Researcher: The target is a flavin reductase from Actinomycetes: MAEPAPQPRPVEPGRFRAVMSRFATGVAVVTCVQERFDHAMTANSFTSVSLDPPLVLVCVENDSRFHEAITAAGAWSVSVLDAGSAGRARWFATRGRPLVGQFDSTPTTRSALTGALVLDGAIASLDCRTVAVHPAGDHDIVVGEVLDLAAQAAGGDPLLYFGSRFRGLAPES

The starting binder is a nanobody, numbered sequentially along its chain: EVQLVESGGGLVQAGESLRLSCAASGSTSEDGAAGWYRQPPGKQREGVAAILRKGEIFYAESVKGRFAISKANAKNTVYLQMNSLRPEDTAVYYCKVTDDDLEYWGQGTQVTVSS

The predicted pose of the binder on its target:
């Protein structure tokens, strides 16, 4: 005879993903350099952490090429995507894309601070140095100190992620 | 509206020096970050030198010891001194300035280094 557990069981991954898709986010591409190769990962798990010191975080899946790259690099850049960049977001989220040539169709500028590629046209960019890495289940939380940041002078609407789909801001009513 | 005008580019021989200038106009706000970037023929644009708001200076590995960035705040001007130039330094050079957390770019100036 099995007795019922006194504590609730954790939710299943599929249900977790479905419900969490209701939490709208911006979309960013995180970049770094490892062994002279440029690495990129589309992320919606980017957020601010602290004003003083100025800290941000990104969550990186442990079983990924990007995890090894960002851990080894110790410096990375963030490109916050504009509304027209859904294609770029899909591309840098695609597993199995070639390491060499993945930026051939994407205008970029190499940061003097991190050595990483920053996507031209981003509505904001940040250059970061890793200050902590925290294991958290099947991801690591990578915390970065912000060395420099800027927003695009022309402005622009963000690319959003909601319901597992890329979205834009609604027109103002 | 901030406008940036680069000057000082041109054709030089390997081993010579050039000094680039970036004059900012239309803005009187304080000491923002500034940087120099270059785009070699057929390549992506790359950062060459940056000076942050707190005065920290960064250089790309390929130019360390040869290039020097500086600011003349009274003239609202950013400079790039380029010594011991090599053919690989051939590029369009762009100035970037951050003012009130917004970034602005110049139109670029051509530097050509012949062997």
């Amino acid at each position: 005879m099995a007795e019922p557990a006194p504590q609730p069981r954790p939710v299943e991954p599929g249900r977790f993903r479905a419900v969490m898709s209701r939490f709208a986010t911006g979309v960013a591409v995180v970049t770094c350099v490892q062994e002279r190769f440029d690495h990129a990962m589309t992320a919606n798990s980017f957020t601010s952490v602290s004003l003083d010191p100025p800290l941000v975080l990104v969550c990186v899946e442990n079983d990924s090429r990007f995890h090894e790259a960002i851990t080894a690099a110790g410096a990375w850049s963030v490109s916050v995507l504009d509304a027209g960049s859904a294609g770029r977001a899909r591309w840098f989220a695609t597993r199995g894309r070639p390491l060499v040539g993945q930026f051939d169709s994407t205008p970029t500028t190499r940061s003097a601070l991190t050595g990483a590629l920053v996507l031209d046209g981003a509505i904001a960019s940040l250059d970061c140095r890793t200050v902590a890495v925290h294991p958290a289940g099947d991801h690591d939380i990578v915390v970065g100190e912000v060395l420099d940041l800027a927003a695009q002078a022309a402005g622009g609407d963000p690319l959003l992620y909601f319901g597992s789909r890329f979205r834009g801001l609604a027109p103002e009513s | 509206e901030v406008q940036l005008v680069e000057s000082g580019g041109g054709l030089v021989q390997a081993g010579e020096s050039l000094r680039l200038s970036c004059a900012a106009s239309g803005s009187t706000s304080e000491d923002g970050a500034a940087g120099w970037y270059r785009q070699p023929p057929g390549k992506q644009r790359e950062g060459v030198a940056a000076i942050l708001r707190k005065g920290e200076i960064f250089y790309a590995e390929s130019v360390k010891g040869r290039f020097a960035i500086s600011k003349a705040n009274a003239k609202n001007t950013v400079y790039l001194q380029m010594n011991s130039l090599r053919p690989e330094d051939t590029a369009v050079y762009y100035c970037k300035v951050t003012d009130d957390d917004l970034e602005y770019w110049g139109q670029g100036t051509q530097v050509t280094v012949s062997s």

Modeller: All structures and binding effects here come from computed models of the complex, not from measurements.

Researcher: What does the first mutation do, E to F at position 103 in the binder's CDR3?

Modeller: It is expected to give a much weaker binder than the starting design, which remains our reference. E103 rests against target A150 and makes a backbone-to-backbone hydrogen bond with target A151. With phenylalanine, no reliable binding arrangement emerges. A bulky, uncharged ring may be a poor substitute for a flexible acid beside this target strand.

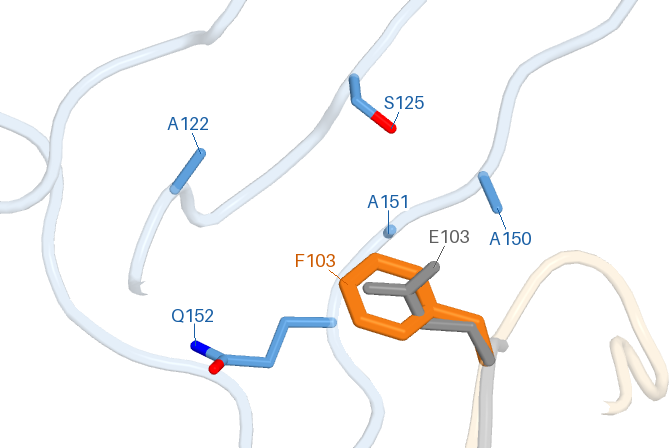
E to F at binder position 103, with the old side chain gray, the new one orange, and target residues including A150, A151 and Q152 blue. Here and below, any dashes link polar atoms that lie close in one sampled model; the text goes by what most predictions agree on, which may be fewer bonds.

Researcher: And E to N at position 103?

Modeller: Again we expect a much weaker binder. Asparagine keeps both contacts and adds a backbone hydrogen bond with target A153, so the contacts don't explain the drop. Its shorter reach or missing charge may be responsible.

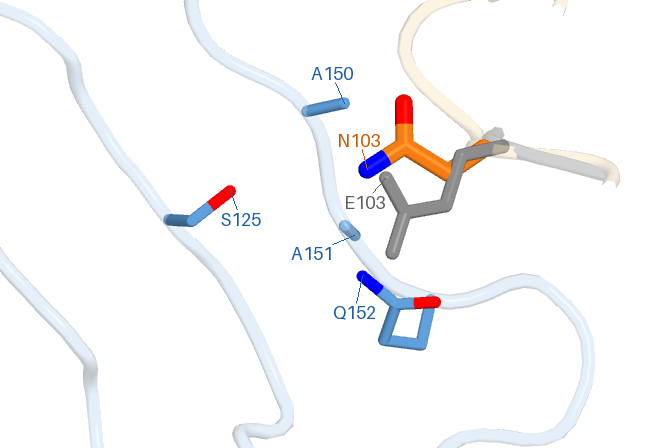
E to N at binder position 103, with target S125, A150, A151 and Q152.

Researcher: The next round changes CDR2: L to I at position 52 and F to W at position 58.

Modeller: That variant is predicted to bind far more weakly. In the reference, both residues lie against target L113, a natural hydrophobic partner, and L52 also meets target D148. The variant cannot be placed with confidence. Altered branching or the larger ring could spoil the fit, but their effects can't be separated.

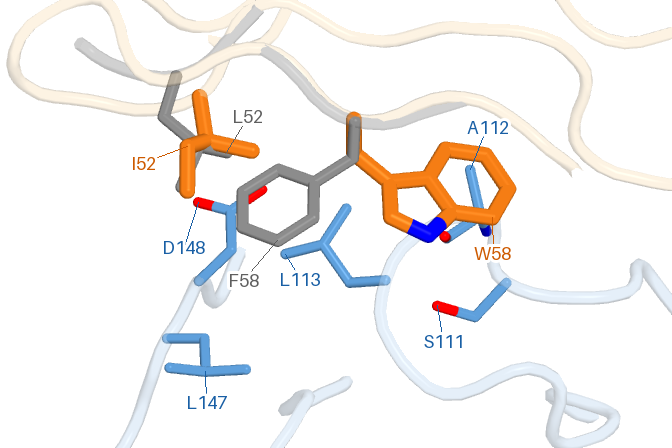
L to I at binder position 52 and F to W at 58, overlaid on the reference pose, with target residues including L113, L147 and D148.

Researcher: What about E to Q at position 103?

Modeller: A weaker binder is expected, though the loss is smaller than with asparagine. Glutamine preserves the contacts with target A150 and A151 and also touches Q152. It has glutamate's length without its charge, which suggests that both properties count.

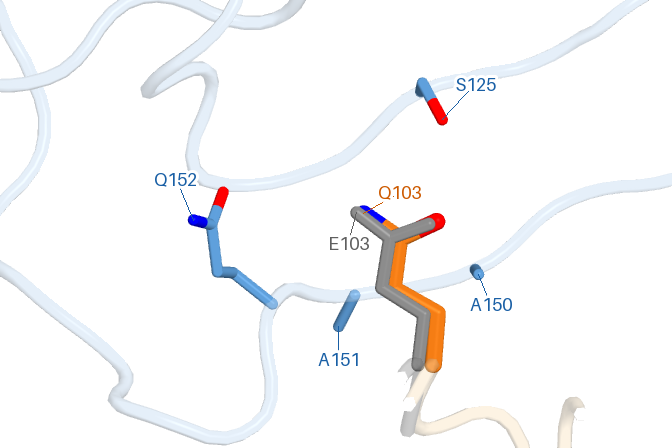
E to Q at binder position 103, with target S125, A150, A151 and Q152.

Researcher: How does CDR3 take L to I at position 102 with E to D at position 103?

Modeller: The prediction is a much weaker binder. L102 normally sits against target A151 and A153, next to the backbone pairing made by E103, and the variant has no dependable pose. Keeping the negative charge is not enough in this pair, although either mutation could be at fault.

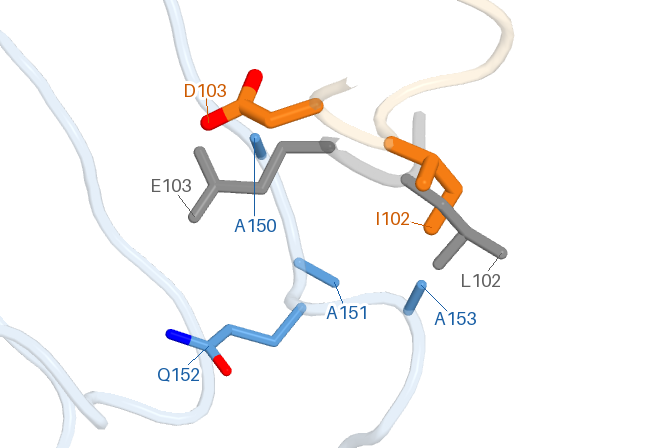
L to I at binder position 102 and E to D at 103, with target A150 through A153.

Researcher: And L to Y at position 52 with E to A at position 103?

Modeller: This too is expected to be a far weaker binder. A large polar ring replaces the leucine beside target L113 and D148, while only a methyl group replaces the acidic side chain beside target A150. The modelled complex is too uncertain to show new contacts or apportion blame.

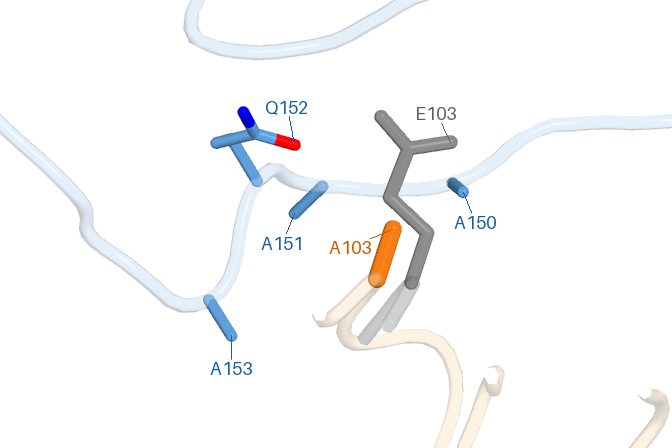
E to A at binder position 103, with target A150 through A153.

Researcher: What happens with E to V at position 103 alone?

Modeller: Predicted binding is much weaker. Valine retains the contact with target A150 and the backbone bond to A151, and also touches Q152, so lost contacts are not the explanation. Like asparagine, it is short and neutral, consistent with a preference for a long acid.

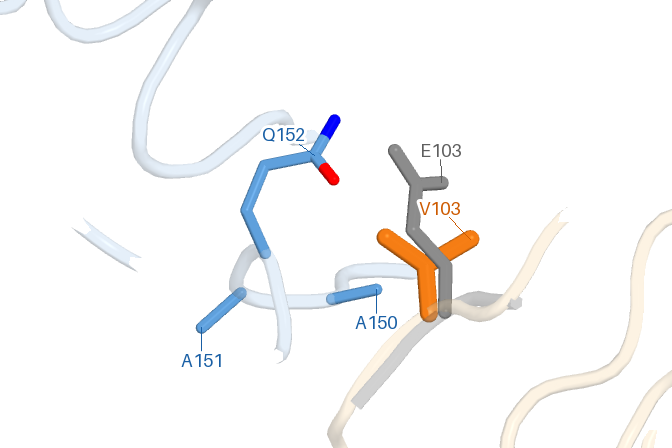
E to V at binder position 103, with target A150, A151 and Q152.

Researcher: And L to F at position 52 alone?

Modeller: We expect a much weaker binder, so the starting design is still the reference. Leucine's contacts with target L113 and D148 give way to a complex with no trustworthy arrangement. Phenylalanine is also hydrophobic, so shape probably matters here. That fits the isoleucine and tyrosine rounds, although each included another mutation.

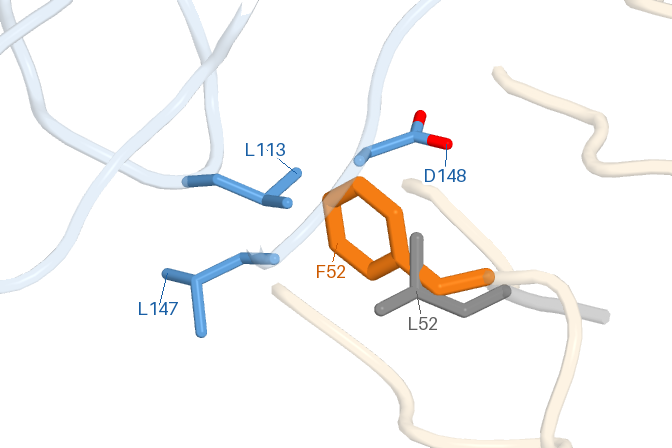
L to F at binder position 52, overlaid on the reference pose, with target L113, L147 and D148.

Researcher: In CDR1, what does S to D at position 29 do?

Modeller: It is expected to make a stronger binder, and this variant becomes the reference. Neither serine nor aspartate touches the target consistently. The added charge might act on the loop's shape or through longer-range electrostatics, but the contacts offer no explanation.

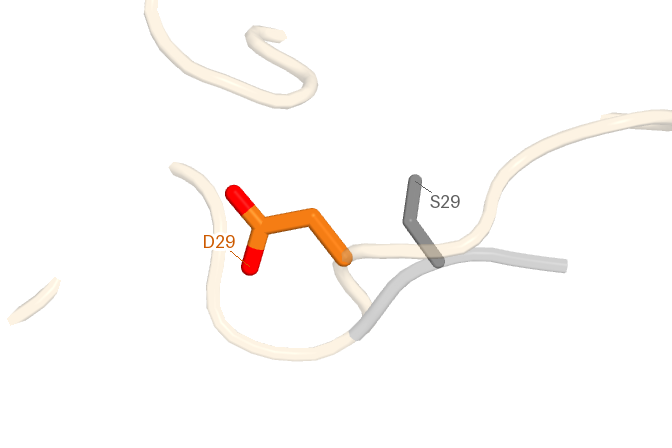
S to D at binder position 29, with no target residue near enough to draw.

Researcher: With D29 carried forward, what about A to H at position 50 in CDR2 and L to K at position 102?

Modeller: Together they yield what is expected to be a far weaker binder. A50 only grazes target L113, whereas histidine presses against it and hydrogen-bonds to target D148. Lysine keeps leucine's contact with target A153 but loses A151. A charged group may suit those alanines poorly, or histidine may be costly to accommodate despite its new bond.

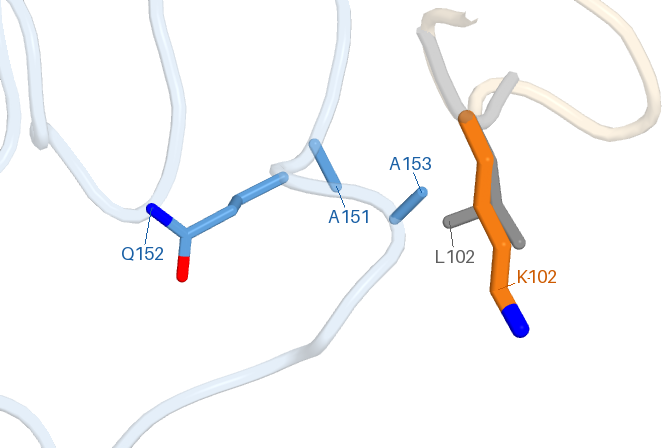
L to K at binder position 102, with target A151, Q152 and A153.

Researcher: Next come T to E at position 28 in CDR1 and D to E at position 101 in CDR3.

Modeller: A stronger binder is predicted, and both mutations join the reference. Position 28 has no lasting target contact before or after, and position 101 keeps its backbone bond with target A151. One mutation adds negative charge and the other lengthens an acid, but the unchanged contacts don't reveal which helps.

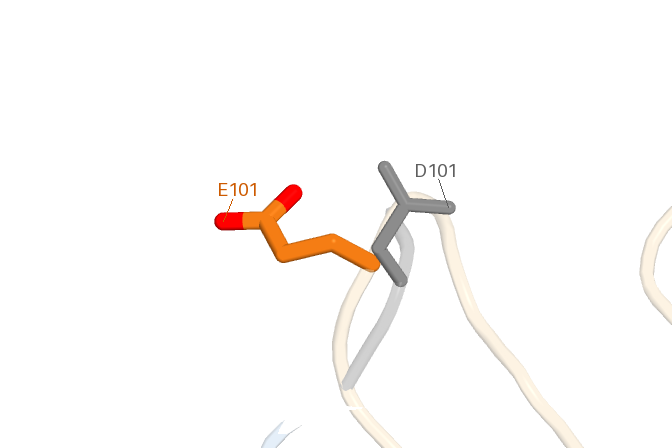
D to E at binder position 101, with no target residue near enough to draw.

Researcher: How does L to V at position 102 compare with that reference?

Modeller: It is expected to be a weaker binder. Valine still touches target A153 but no longer A151. It is hydrophobic like leucine, yet apparently too short to span both alanines.

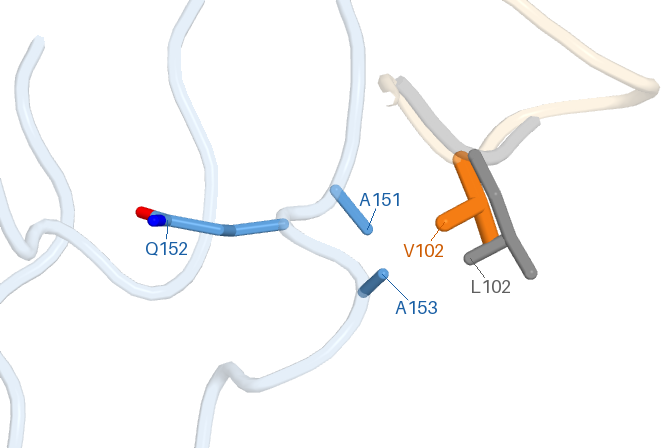
L to V at binder position 102, with target A151, Q152 and A153.

Researcher: And L to M at position 102?

Modeller: Methionine also gives a weaker binder in the predictions, so leucine stays. It reaches both target A151 and A153, as leucine does, so reach alone can't explain the preference. Leucine's branched, less flexible side chain may fit more snugly.

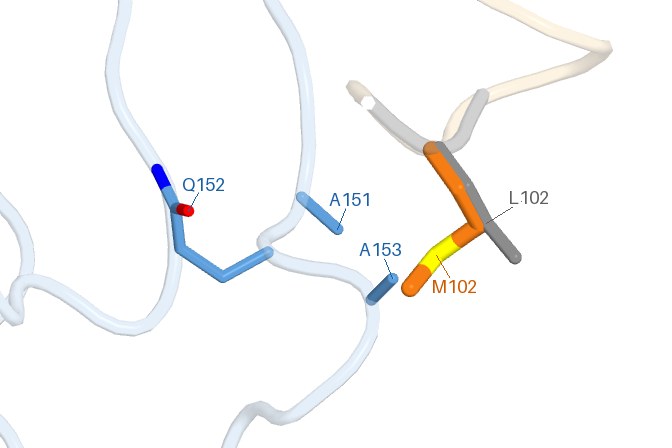
L to M at binder position 102, with target A151, Q152 and A153.

Researcher: What about T to G at position 98, also in CDR3?

Modeller: The expectation is a much weaker binder. Threonine only brushes target A150, yet with glycine the nanobody finds no convincing placement. Glycine frees the backbone, so it may loosen the stretch of CDR3 that pairs with the target strand.

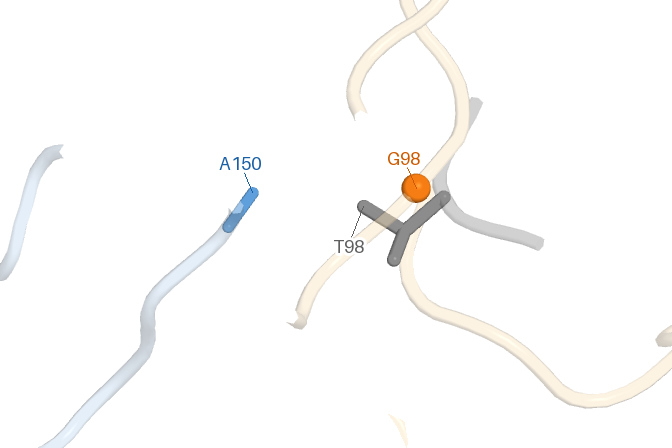
T to G at binder position 98, overlaid on the reference pose, with target A150.

Researcher: And A to L at position 50 with E to D at position 101?

Modeller: That is expected to be a weaker binder, and neither mutation is kept. Leucine makes fuller contact with target L113 than alanine does, and the restored aspartate retains the backbone bond with target A151. Crowding at 50 or the shorter acid at 101 could be the cost, but the contacts show no clear cause.

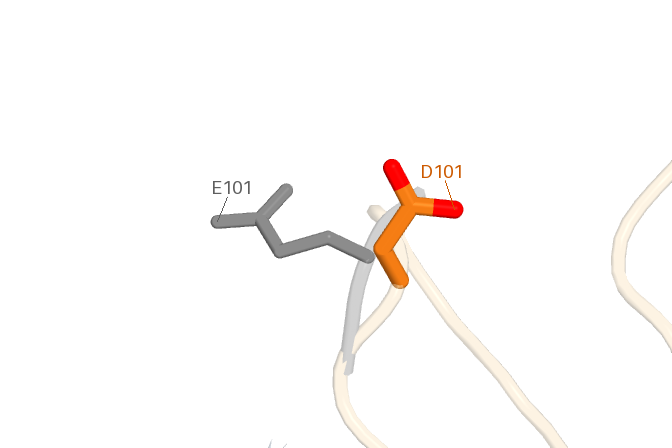
E to D at binder position 101, with no target residue near enough to draw.

Researcher: What does A to L at position 34 in CDR1 do?

Modeller: We expect a stronger binder, which becomes the reference. Neither residue has a steady target contact, but the interface shifts elsewhere. Binder A33 now meets target D148, and binder Y37 lies against target S111 and hydrogen-bonds to the backbone of target A112. Meanwhile, binder L52 loses target D148 and binder Y104 loses target A153. The larger hydrophobic side chain may fill space within the nanobody and reposition its binding face.

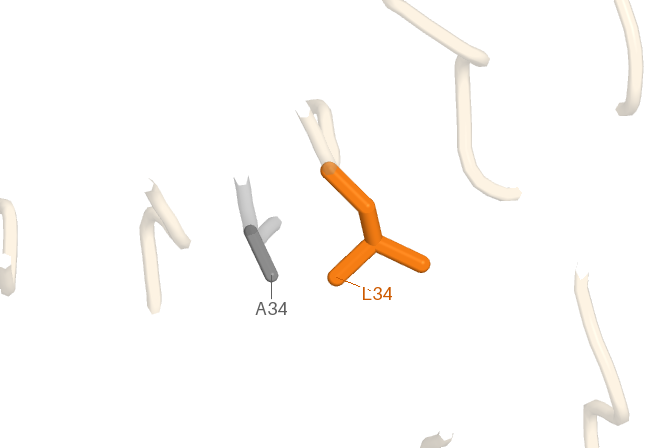
A to L at binder position 34, with no target residue near enough to draw.

Researcher: Which design comes out best overall?

Modeller: The one with this sequence: EVQLVESGGGLVQAGESLRLSCAASGSEDEDGALGWYRQPPGKQREGVAAILRKGEIFYAESVKGRFAISKANAKNTVYLQMNSLRPEDTAVYYCKVTDDELEYWGQGTQVTVSS

It carries T to E at position 28, S to D at position 29, A to L at position 34 and D to E at position 101. It is expected to be a much stronger binder than the start, and its interface is modelled with confidence.

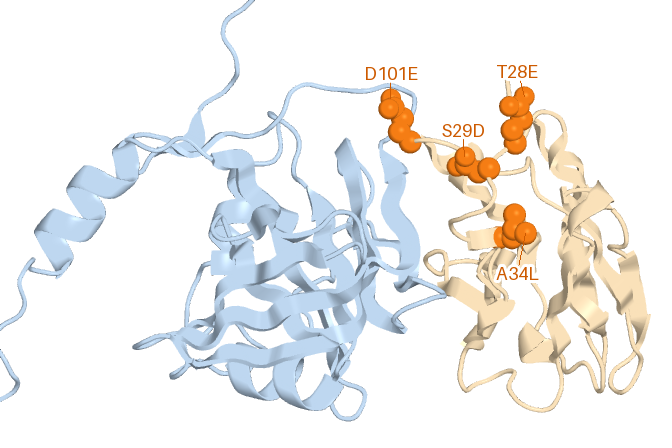
The final complex, with the target pale blue, the binder pale orange and the side chains that differ from the start as orange spheres.

Researcher: So what does this target want from a binder?

Modeller: The predictions favor backbone pairing with two target strands. Binder R45 and G47 pair with target R110, supported by hydrogen bonds and packing from framework residues Y37 and Q44. Binder E101 and E103 pair with target A151. Elsewhere, binder A50 and F58 cover target L113, binder E56 forms a salt bridge with target R129, and binder T98 hydrogen-bonds to target D148.

Among the binder side chains tried, the predictions favor glutamate at 103, which in the final design also hydrogen-bonds to target Q152, and leucine at 102 against the target's alanines. Away from direct contact, they favor leucine at 34 and aspartate at 29, while the glutamates at 28 and 101 are supported only as a pair. They argue against shortening or neutralizing 103, replacing leucine at 102, an aromatic ring at 52 and glycine at 98. Larger residues at 50 and 58 also warrant caution, though they appear only alongside other mutations.